The starting design was an antibody Fv modelled against thioredoxin from Bacillales, with its heavy chain spread over helices and loops of the target and its light chain reaching toward the C-terminal end.

Target sequence: MKELQENELESIKDDVYLLYLYTPFCGTCQLAAKMLSVAEEMLPGVAFYKNNVNYSPVFAKAFQIESVPCFLLFKDGKLVEKGYAFRSVSYLYELIKQKTSETSSM

Starting design: VH: EVQLVQSGAEVKKPGESLKISCKGSGYTFISSIIGWVRQMPGKGLEWMGDIQIFISKTYYSEKFKVQVTISADKSISTAYLQWSSLKASDTAMYYCAREDGIAYRPYDYWGQGTLVTVSS VL: DIVMTQTPLSLSVTPGQPASISCRSSQSLVSILGRNDLHWYLQKPGQSPQLLIYEVSKRFEGVPDRFSGSGSGTDFTLKISRVEAEDVGVYYCMQDVQRPYTFGQGTKVEIK

Computed backbone of the complex, before any changes:
């Protein structure tokens, strides 16, 4: 996952991306990062970014980031998922795939 | 209290430029999406496009894509709709509306509208 | 583009009587979040549109409980259990499941 600074968060051009928020002193963040790295390899159509939230106070306030690890999933400029529970690689894969697919006809 | 306050009515001639504004207050502006909606006299509502404020990403209806520019200034909580060259067919009421992406509320607050009249 | 079709386009109602407005979409409005992203707005004479119902059936704050919404997929209904004078205006359905967002043609509700 590519690291982005706060000013880079303001100019993400991808239509579909996941933003992973962490801090260096967060024990559970290492496991979350490993799970997301596996999911990233399985989802080449989704851009994955990470940000050290200690250096992104404007973003954290604006998007109400309450704890880490946290992921935000954006599609077409809309926040489609804000999650604090990572569960498993298969959970993340299915959630991201579902949330980034086009709406199907019924 | 959430408010969207638009700039005042405009009377213009064909070929003139125009930039109208929509200022948000009473909420965190930069995490929201601001949409622009046209209403021609006696007609229904037409979605023109929107802007996700924080990343400055714009989306346009194909009908309006080359007709207008949507932009924002985060420092003053203001979104803009702009024409480089007005036509008489641009005579309409123009609304801005917000989408609260965090709590998801689709166009829950609207500006008062800006009447644009284009005539020779 | 998702086409939104409202019926009727005009409705004249005796005060205190119910009213029903239909909205049909050209394709499913089930979003990637598993929601039906269908919303209802009222534009009173001389005013901006105002949100009444979002996500098919959720009343926005301050909206009286005489307004209700139902439906799923492609077929949606707004009901007013007892029409009052303040309910006069044009009602629009809207989808935001995908861009471009689209409105129905509007249904004008009048008191007779």
């Amino acid at each position: 996952m590519k690291e982005l600074q706060e000013n880079e968060l303001e100019s993400i051009k991808d239509d579909v991306y996941l933003l992973y928020l962490y801090t260096p002193f967060c024990g559970t963040c290492q496991l979350a990062a490993k799970m997301l790295s596996v999911a990233e390899e399985m989802l080449p159509g989704v851009a994955f970014y990470k940000n050290n939230v200690n250096y992104s106070p404007v973003f954290a306030k604006a998007f109400q980031i309450e704890s880490v690890p946290c992921f935000l999933l954006f599609k077409d400029g809309k926040l489609v998922e804000k999650g604090y529970a990572f569960r498993s690689v298969s959970y993340l894969y299915e959630l991201i795939k579902q949330k980034t697919s086009e709406t199907s006809s019924m | 209290e959430v408010q969207l306050v638009q700039s005042g009515a405009e009377v213009k001639k064909p070929g003139e430029s125009l930039k109208i504004s929509c200022k948000g207050s009473g909420y965190t502006f930069i995490s929201s999406i601001i949409g622009w909606v046209r209403q021609m006299p006696g007609k229904g509502l037409e979605w023109m496009g929107d802007i996700q404020i924080f990343i400055s990403k714009t989306y346009y209806s194909e009908k309006f894509k080359v007709q207008v520019t949507i932009s924002a200034d985060k420092s003053i909580s203001t979104a803009y709709l702009q024409w480089s060259s007005l036509k008489a067919s641009d005579t309409a009421m123009y609304y801005c509306a917000r989408e609260d992406g965090i709590a998801y509320r689709p166009y829950d607050y609207w500006g008062q509208g800006t009447l644009v009249t284009v005539s020779s | 583009d998702i086409v939104m079709t409202q019926t009727p386009l005009s409705l004249s109602v005796t005060p205190g009587q119910p009213a029903s407005i239909s909205c049909r979409s050209s394709q499913s409005l089930v979003s990637i979040l598993g929601r039906n992203d269908l919303h209802w707005y009222l534009q009173k004479p001389g005013q901006s549109p105002q949100l009444l119902i979002y996500e098919v059936s959720k009343r926005f704050e301050g909206v009286p409980d005489r307004f209700s919404g139902s439906g799923s997929g492609t077929d949606f209904t707004l009901k007013i259990s007892r029409v009052e004078a303040e309910d006069v205006g044009v009602y629009y359905c809207m989808q935001d499941v995908q861009r471009p967002y689209t409105f129905g043609q509007g249904t004008k509700v009048e008191i007779k």

Residues are numbered sequentially along each chain, and those of the antibody are marked heavy or light. Heavy F54 lay against target L9, E10, F59 and F63, while heavy T28, I30 and S31 gathered around target A62. Target K78 formed salt bridges with heavy E99 and light D96 and a hydrogen bond with light Y101. All effects on binding described here came from predicted structures, and neither the structures nor the effects were measured. Each candidate was compared with the reference, the best design up to that point.

The first candidate combined heavy I33→W with light V30→L, and computed binding fell sharply. Heavy I33 had rested against target K78, whereas light V30 had no regular partner. The candidate could not be placed reliably on the target. An indole may crowd the lysine, although the two edits were not separated.

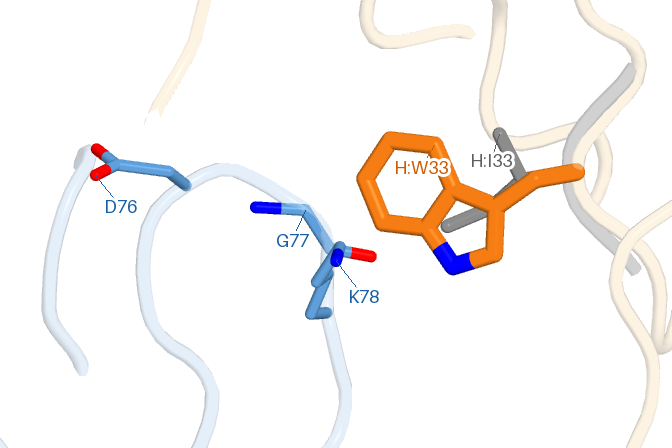
Heavy I33→W is overlaid on the reference pose near target D76, G77 and K78, with the old side chain gray, the new one orange and target residues blue. Each close-up shows one of several predicted models, with close polar atoms joined by dashes; only those that persist from model to model count as bonds in the text.

Heavy I55→T was predicted to strengthen binding. Threonine kept the contact with target E10 and added a backbone hydrogen bond to target K13, while light D96 lost its backbone bond to target K78. A small polar side chain may let the loop settle closer to this charged patch. This candidate became the reference.

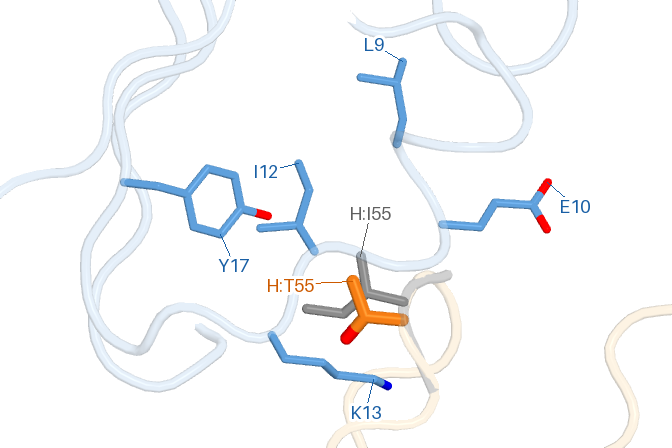
Heavy I55→T is shown with target L9, E10, I12, K13 and Y17.

At the same position, heavy T55→Y sent computed binding far down. Threonine had engaged target E10 and K13, but tyrosine yielded no dependable model of the complex. Together with the isoleucine result, this suggested limited room for a large ring. Threonine was kept.

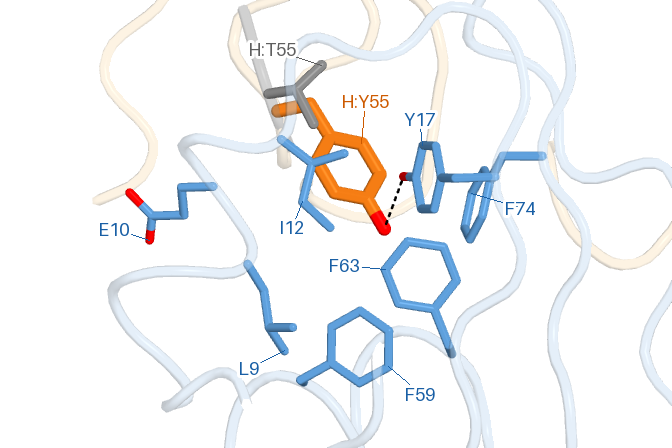
Heavy T55→Y is shown among target L9, E10, Y17, F59 and F63.

Pairing heavy G101→I with light Q98→L left computed binding about the same. Isoleucine lay against target L79, which glycine had only grazed, and leucine reached target M106 from a previously unengaged position. Light I32, however, lost contact with target T103. The added hydrophobic contacts brought no net gain, and neither edit was retained.

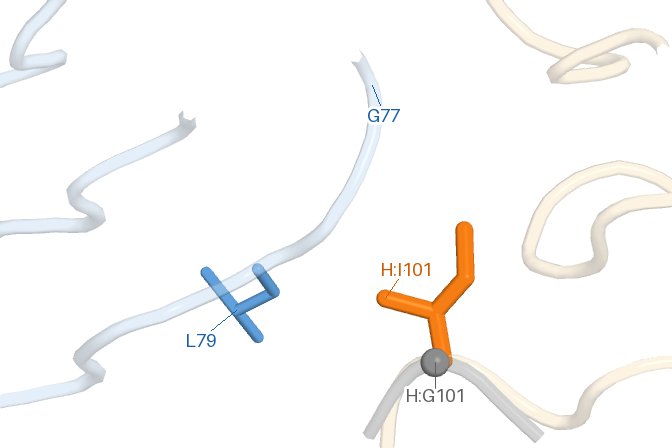
Heavy G101→I is shown beside target G77 and L79.

With light V30→D and light L33→Y, computed binding went up. Leucine had touched target K99. Tyrosine kept that contact, added a backbone hydrogen bond to it and also reached target K75. The aspartate only brushed target T103, where valine had made no lasting contact. An aromatic ring can lie along lysine side chains, and an acid may complement their charge, but neither edit was tested alone. Both were carried forward.

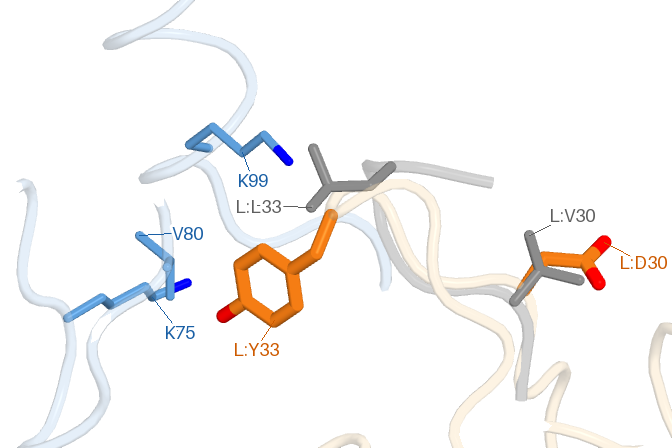
Light L33→Y and light V30→D are shown with target K75, V80 and K99.

Heavy S31→M together with heavy Q52→K was predicted to weaken binding greatly. In the reference, serine touched target A62 and F63 and hydrogen bonded to the A62 backbone, while glutamine bonded to the backbone of target G77. The candidate had no reliable placement. Bonds to a backbone demand precise reach, which either replacement could have upset.

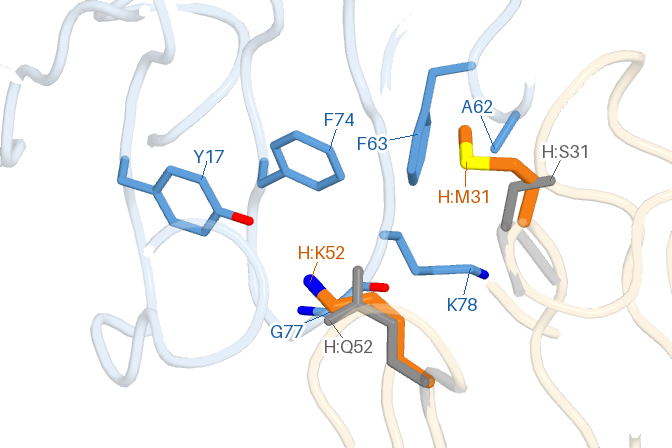
Heavy S31→M and heavy Q52→K are overlaid on the reference pose near target A62, F63, G77 and K78.

A candidate carrying heavy Y59→H and heavy G101→M showed little change in computed binding. Histidine still touched target D76 but lacked the tyrosine's hydrogen bonds to the backbone of target D76 and G77. Methionine reached target F63 and L79, well beyond glycine's faint contact. Loss and gain may have cancelled, and the reference stood.

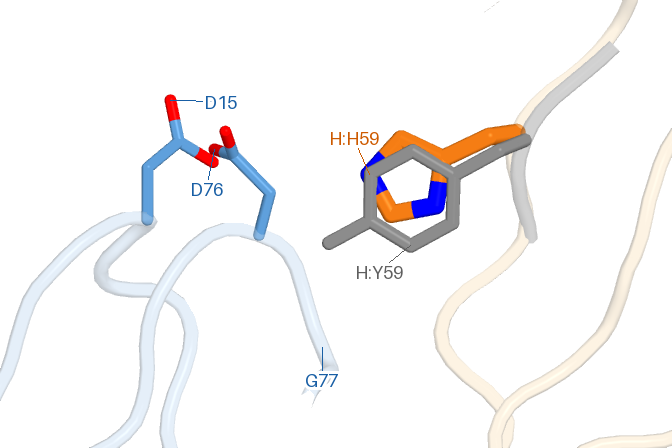
Heavy Y59→H is shown with target D15, D76 and G77.

Heavy E99→W lowered computed binding steeply. The glutamate had formed a salt bridge with target K78, and with tryptophan the binding arrangement became uncertain. The edit removed a complementary charge and probably crowded the groups surrounding the lysine.

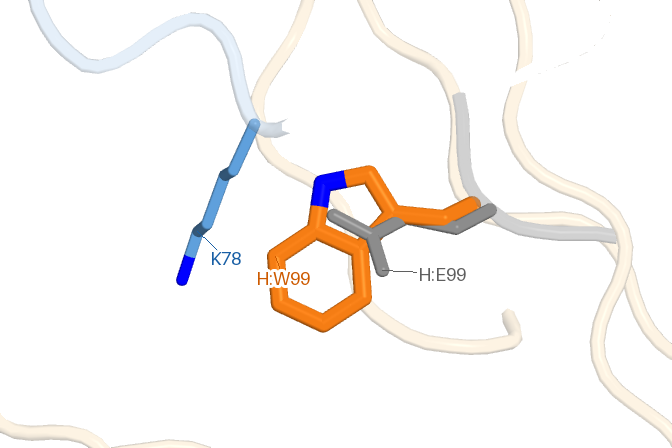
Heavy E99→W is shown beside target K78.

Heavy S31→Y and light I32→L were jointly predicted to weaken binding severely. Serine had fitted against target A62 and F63, while isoleucine had touched target S101 and T103 and made a backbone hydrogen bond to target Q98. No trustworthy complex emerged. Tyrosine may have been too large for the serine's place, though this pair alone could not establish that.

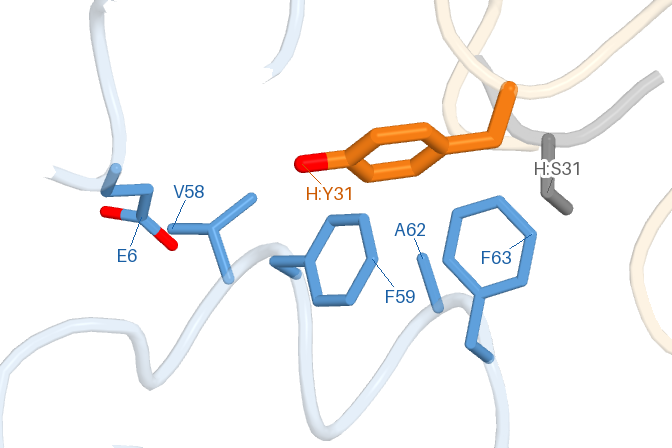
Heavy S31→Y is shown with target E6, V58, F59, A62 and F63.

When heavy E99→W was combined with light I32→L, computed binding again dropped far below the reference. The original residues had engaged target K78 and the C-terminal stretch, respectively, and their replacements could not be positioned with confidence. The tryptophan had already caused a large loss alone, and leucine did not rescue it.

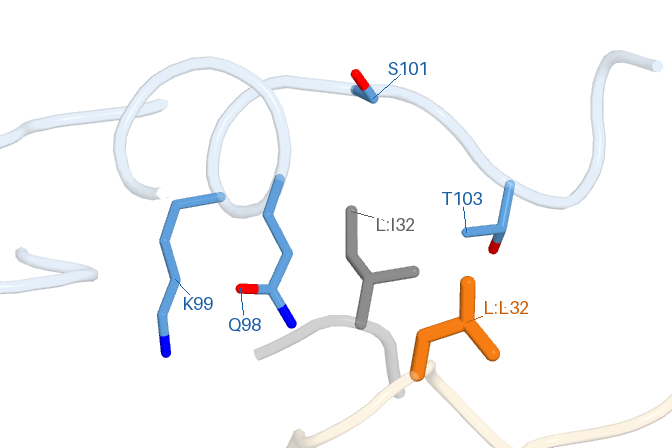
Light I32→L is overlaid on the reference pose near target Q98, K99, S101 and T103.

Heavy T28→F with heavy I33→T was predicted to weaken binding. Phenylalanine kept target A62 and added target K61, but the new threonine gave up target K78 and scarcely reached target G77. Elsewhere, heavy T55 lost target E10 and heavy Y59 lost its contact and hydrogen bond with target D76, although light D96 regained its backbone bond to target K78. The losses apparently outweighed the gains, and both edits were dropped.

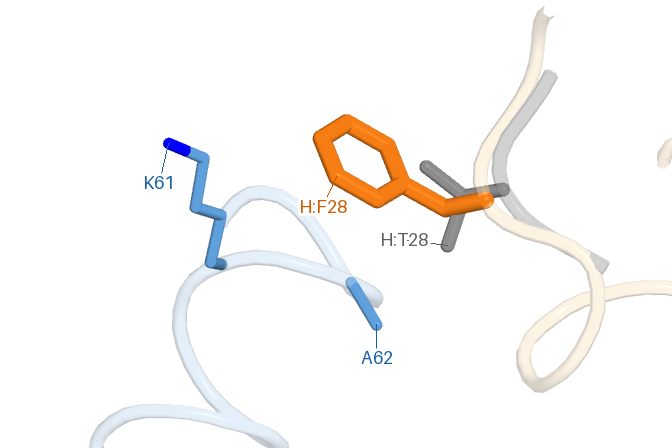
Heavy T28→F is shown with target K61 and A62.

Light I32→L alone left computed binding essentially unchanged and was not retained. Leucine only skimmed target Q98, without the isoleucine's backbone bond or its contacts with target S101 and T103. Those interactions therefore seemed to contribute little, which pointed to heavy S31→Y as the likely cause of the loss when those two edits were paired.

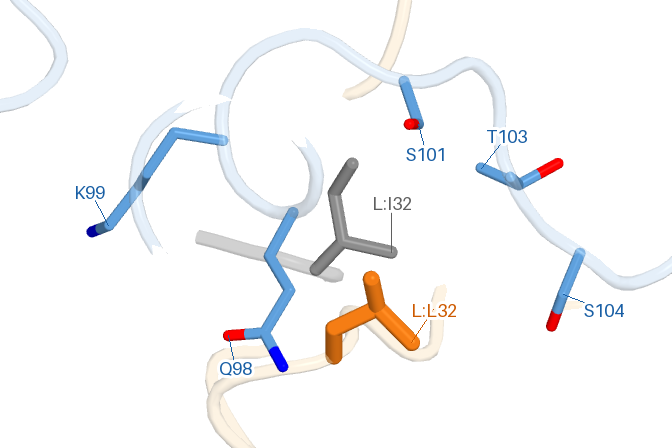
Light I32→L is shown with target Q98, K99, S101, T103 and S104.

After heavy E99→G, computed binding went down. Glycine could not replace the salt bridge to target K78, and light Y101 also lost its hydrogen bond to that lysine. A restored backbone bond from light D96 did not make up the difference. Emptying this position cost less than filling it with tryptophan, consistent with an added penalty for bulk.

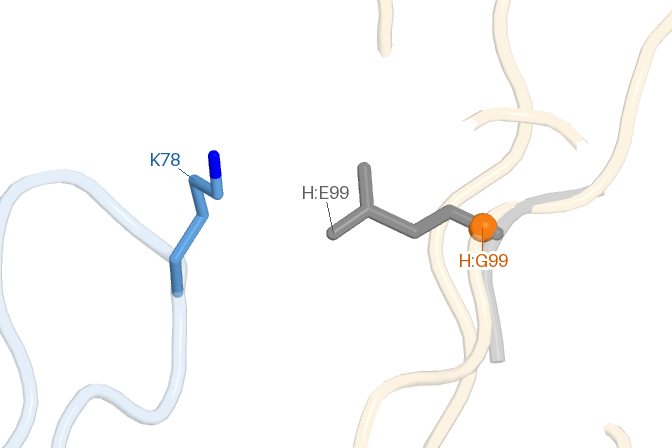
Heavy E99→G is shown beside target K78.

The combination of heavy F54→D and heavy I102→Y produced a large fall in computed binding. Phenylalanine had covered target L9, E10, F59 and F63, and isoleucine had met target F63 and Q64. The candidate found no convincing orientation. Aspartate would put a negative charge against hydrophobic residues and a glutamate, a plausible cause, although the larger tyrosine may also have contributed.

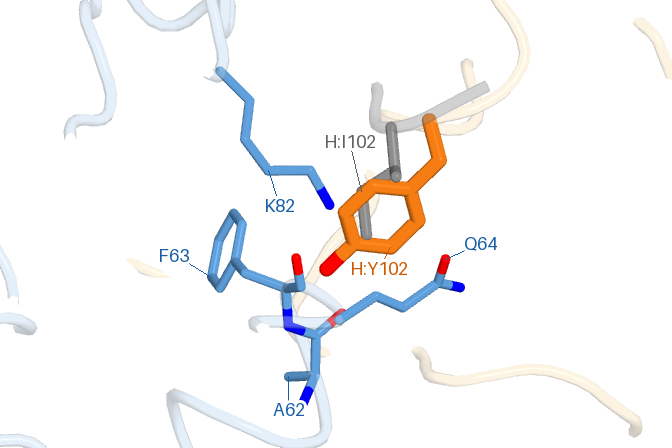
Heavy I102→Y is overlaid on the reference pose near target A62, F63, Q64 and K82.

Heavy Y59→K with light R99→Y was predicted to weaken binding drastically. Both original residues had hydrogen bonded to the backbone of target D76, and heavy Y59 to that of target G77 as well. The new contacts could not be established. Since histidine at heavy 59 had been tolerated in another pair, losing the tyrosine's bonds was probably not the whole explanation. Disturbing both partners of this loop at once may have mattered more.

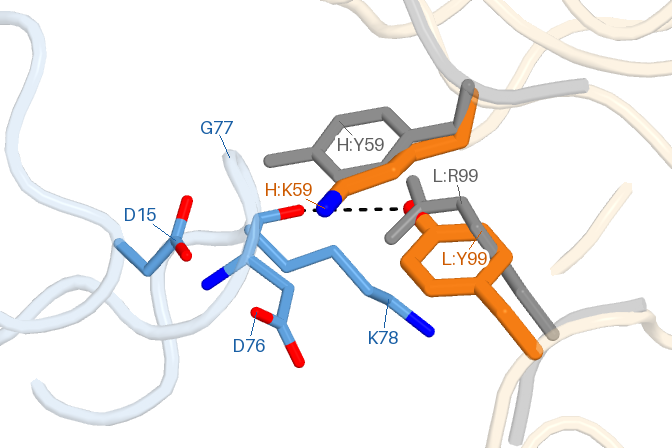
Heavy Y59→K and light R99→Y are shown with target D15, D76, G77 and K78.

Heavy I33→M and light I32→N together raised computed binding. Methionine lay against target G77, where isoleucine had touched target K78. Asparagine rested on target Q98, without the earlier backbone bond or the contacts with target S101 and T103. These changes did not clearly explain the gain, though flexible methionine may fit the central site better and an amide may suit the polar edge. Both edits entered the reference.

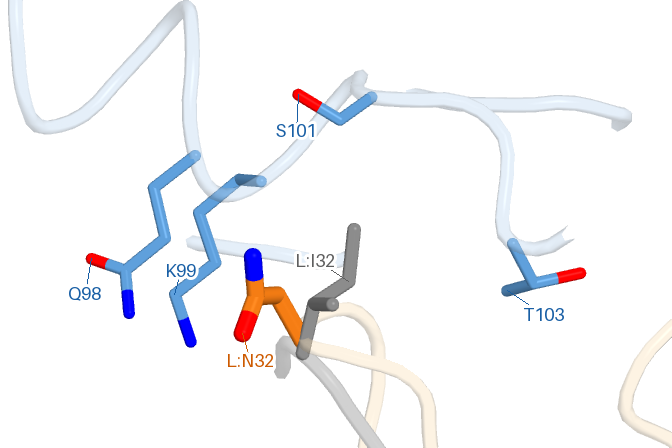
Light I32→N is shown with target Q98, K99, S101 and T103.

Heavy E99→D made no appreciable difference to computed binding. Glutamate had lain against target K78 and formed a salt bridge, whereas the shorter aspartate hardly reached it. Given the losses with glycine and tryptophan, a nearby negative charge may have been enough without the direct bridge. Glutamate was kept.

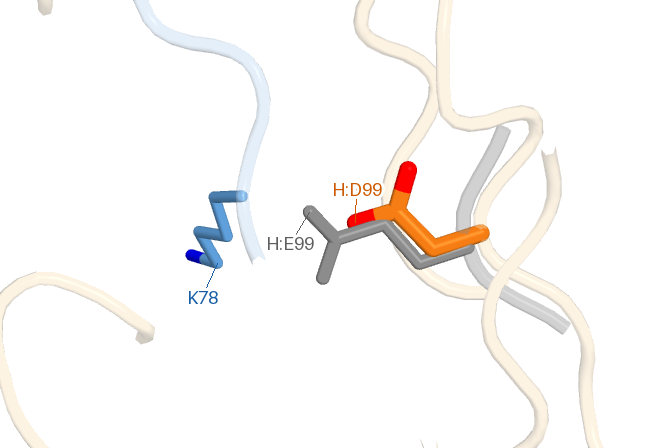
Heavy E99→D is shown beside target K78.

The best design of the series carried heavy I33→M and I55→T with light V30→D, I32→N and L33→Y. It was predicted to bind far more strongly than the starting design, and its interface was modelled with confidence.

Final design: VH: EVQLVQSGAEVKKPGESLKISCKGSGYTFISSMIGWVRQMPGKGLEWMGDIQIFTSKTYYSEKFKVQVTISADKSISTAYLQWSSLKASDTAMYYCAREDGIAYRPYDYWGQGTLVTVSS VL: DIVMTQTPLSLSVTPGQPASISCRSSQSLDSNYGRNDLHWYLQKPGQSPQLLIYEVSKRFEGVPDRFSGSGSGTDFTLKISRVEAEDVGVYYCMQDVQRPYTFGQGTKVEIK

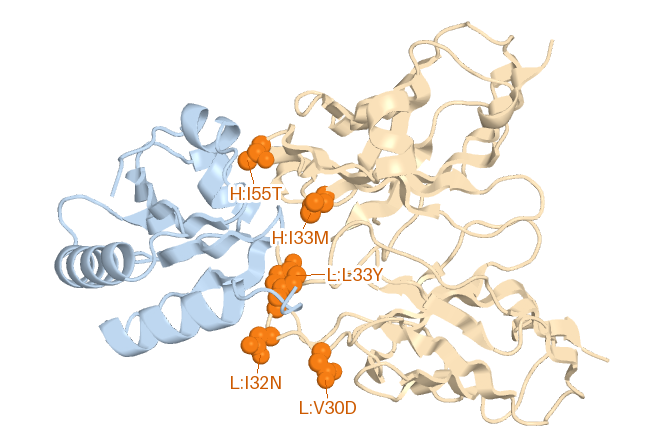
The whole final complex is shown with the target pale blue, the antibody pale orange and the side chains that differ from the start as orange spheres.

Overall, the predictions favored a binder that covered the hydrophobic patch around target F59 and F63 with nonpolar side chains, here heavy F54 and I102, and kept a small hydrogen bonding residue, heavy S31, against target A62. They favored surrounding target K78 with light D96, light Y101 and an acid of either length at heavy 99. Heavy Q52, heavy Y59 and light R99 supplied hydrogen bonds to the backbone of target D76 and G77, with flexible heavy M33 alongside. Small, polar heavy T55 suited target E10, while heavy K57 and K74 paired with target D15 and E10.

At the light chain's edge, the preferred residues were D30, N32 and Y33, although each arrived in a paired edit, and light Y33 finally rested on target V80 rather than the lysines. The predictions disfavored a large ring at heavy 55 or 99 and the removal of the acid at heavy 99. Less directly, paired edits argued against bulk at heavy 31, tryptophan at heavy 33, an acid at heavy 54, and replacing heavy Y59 and light R99 together.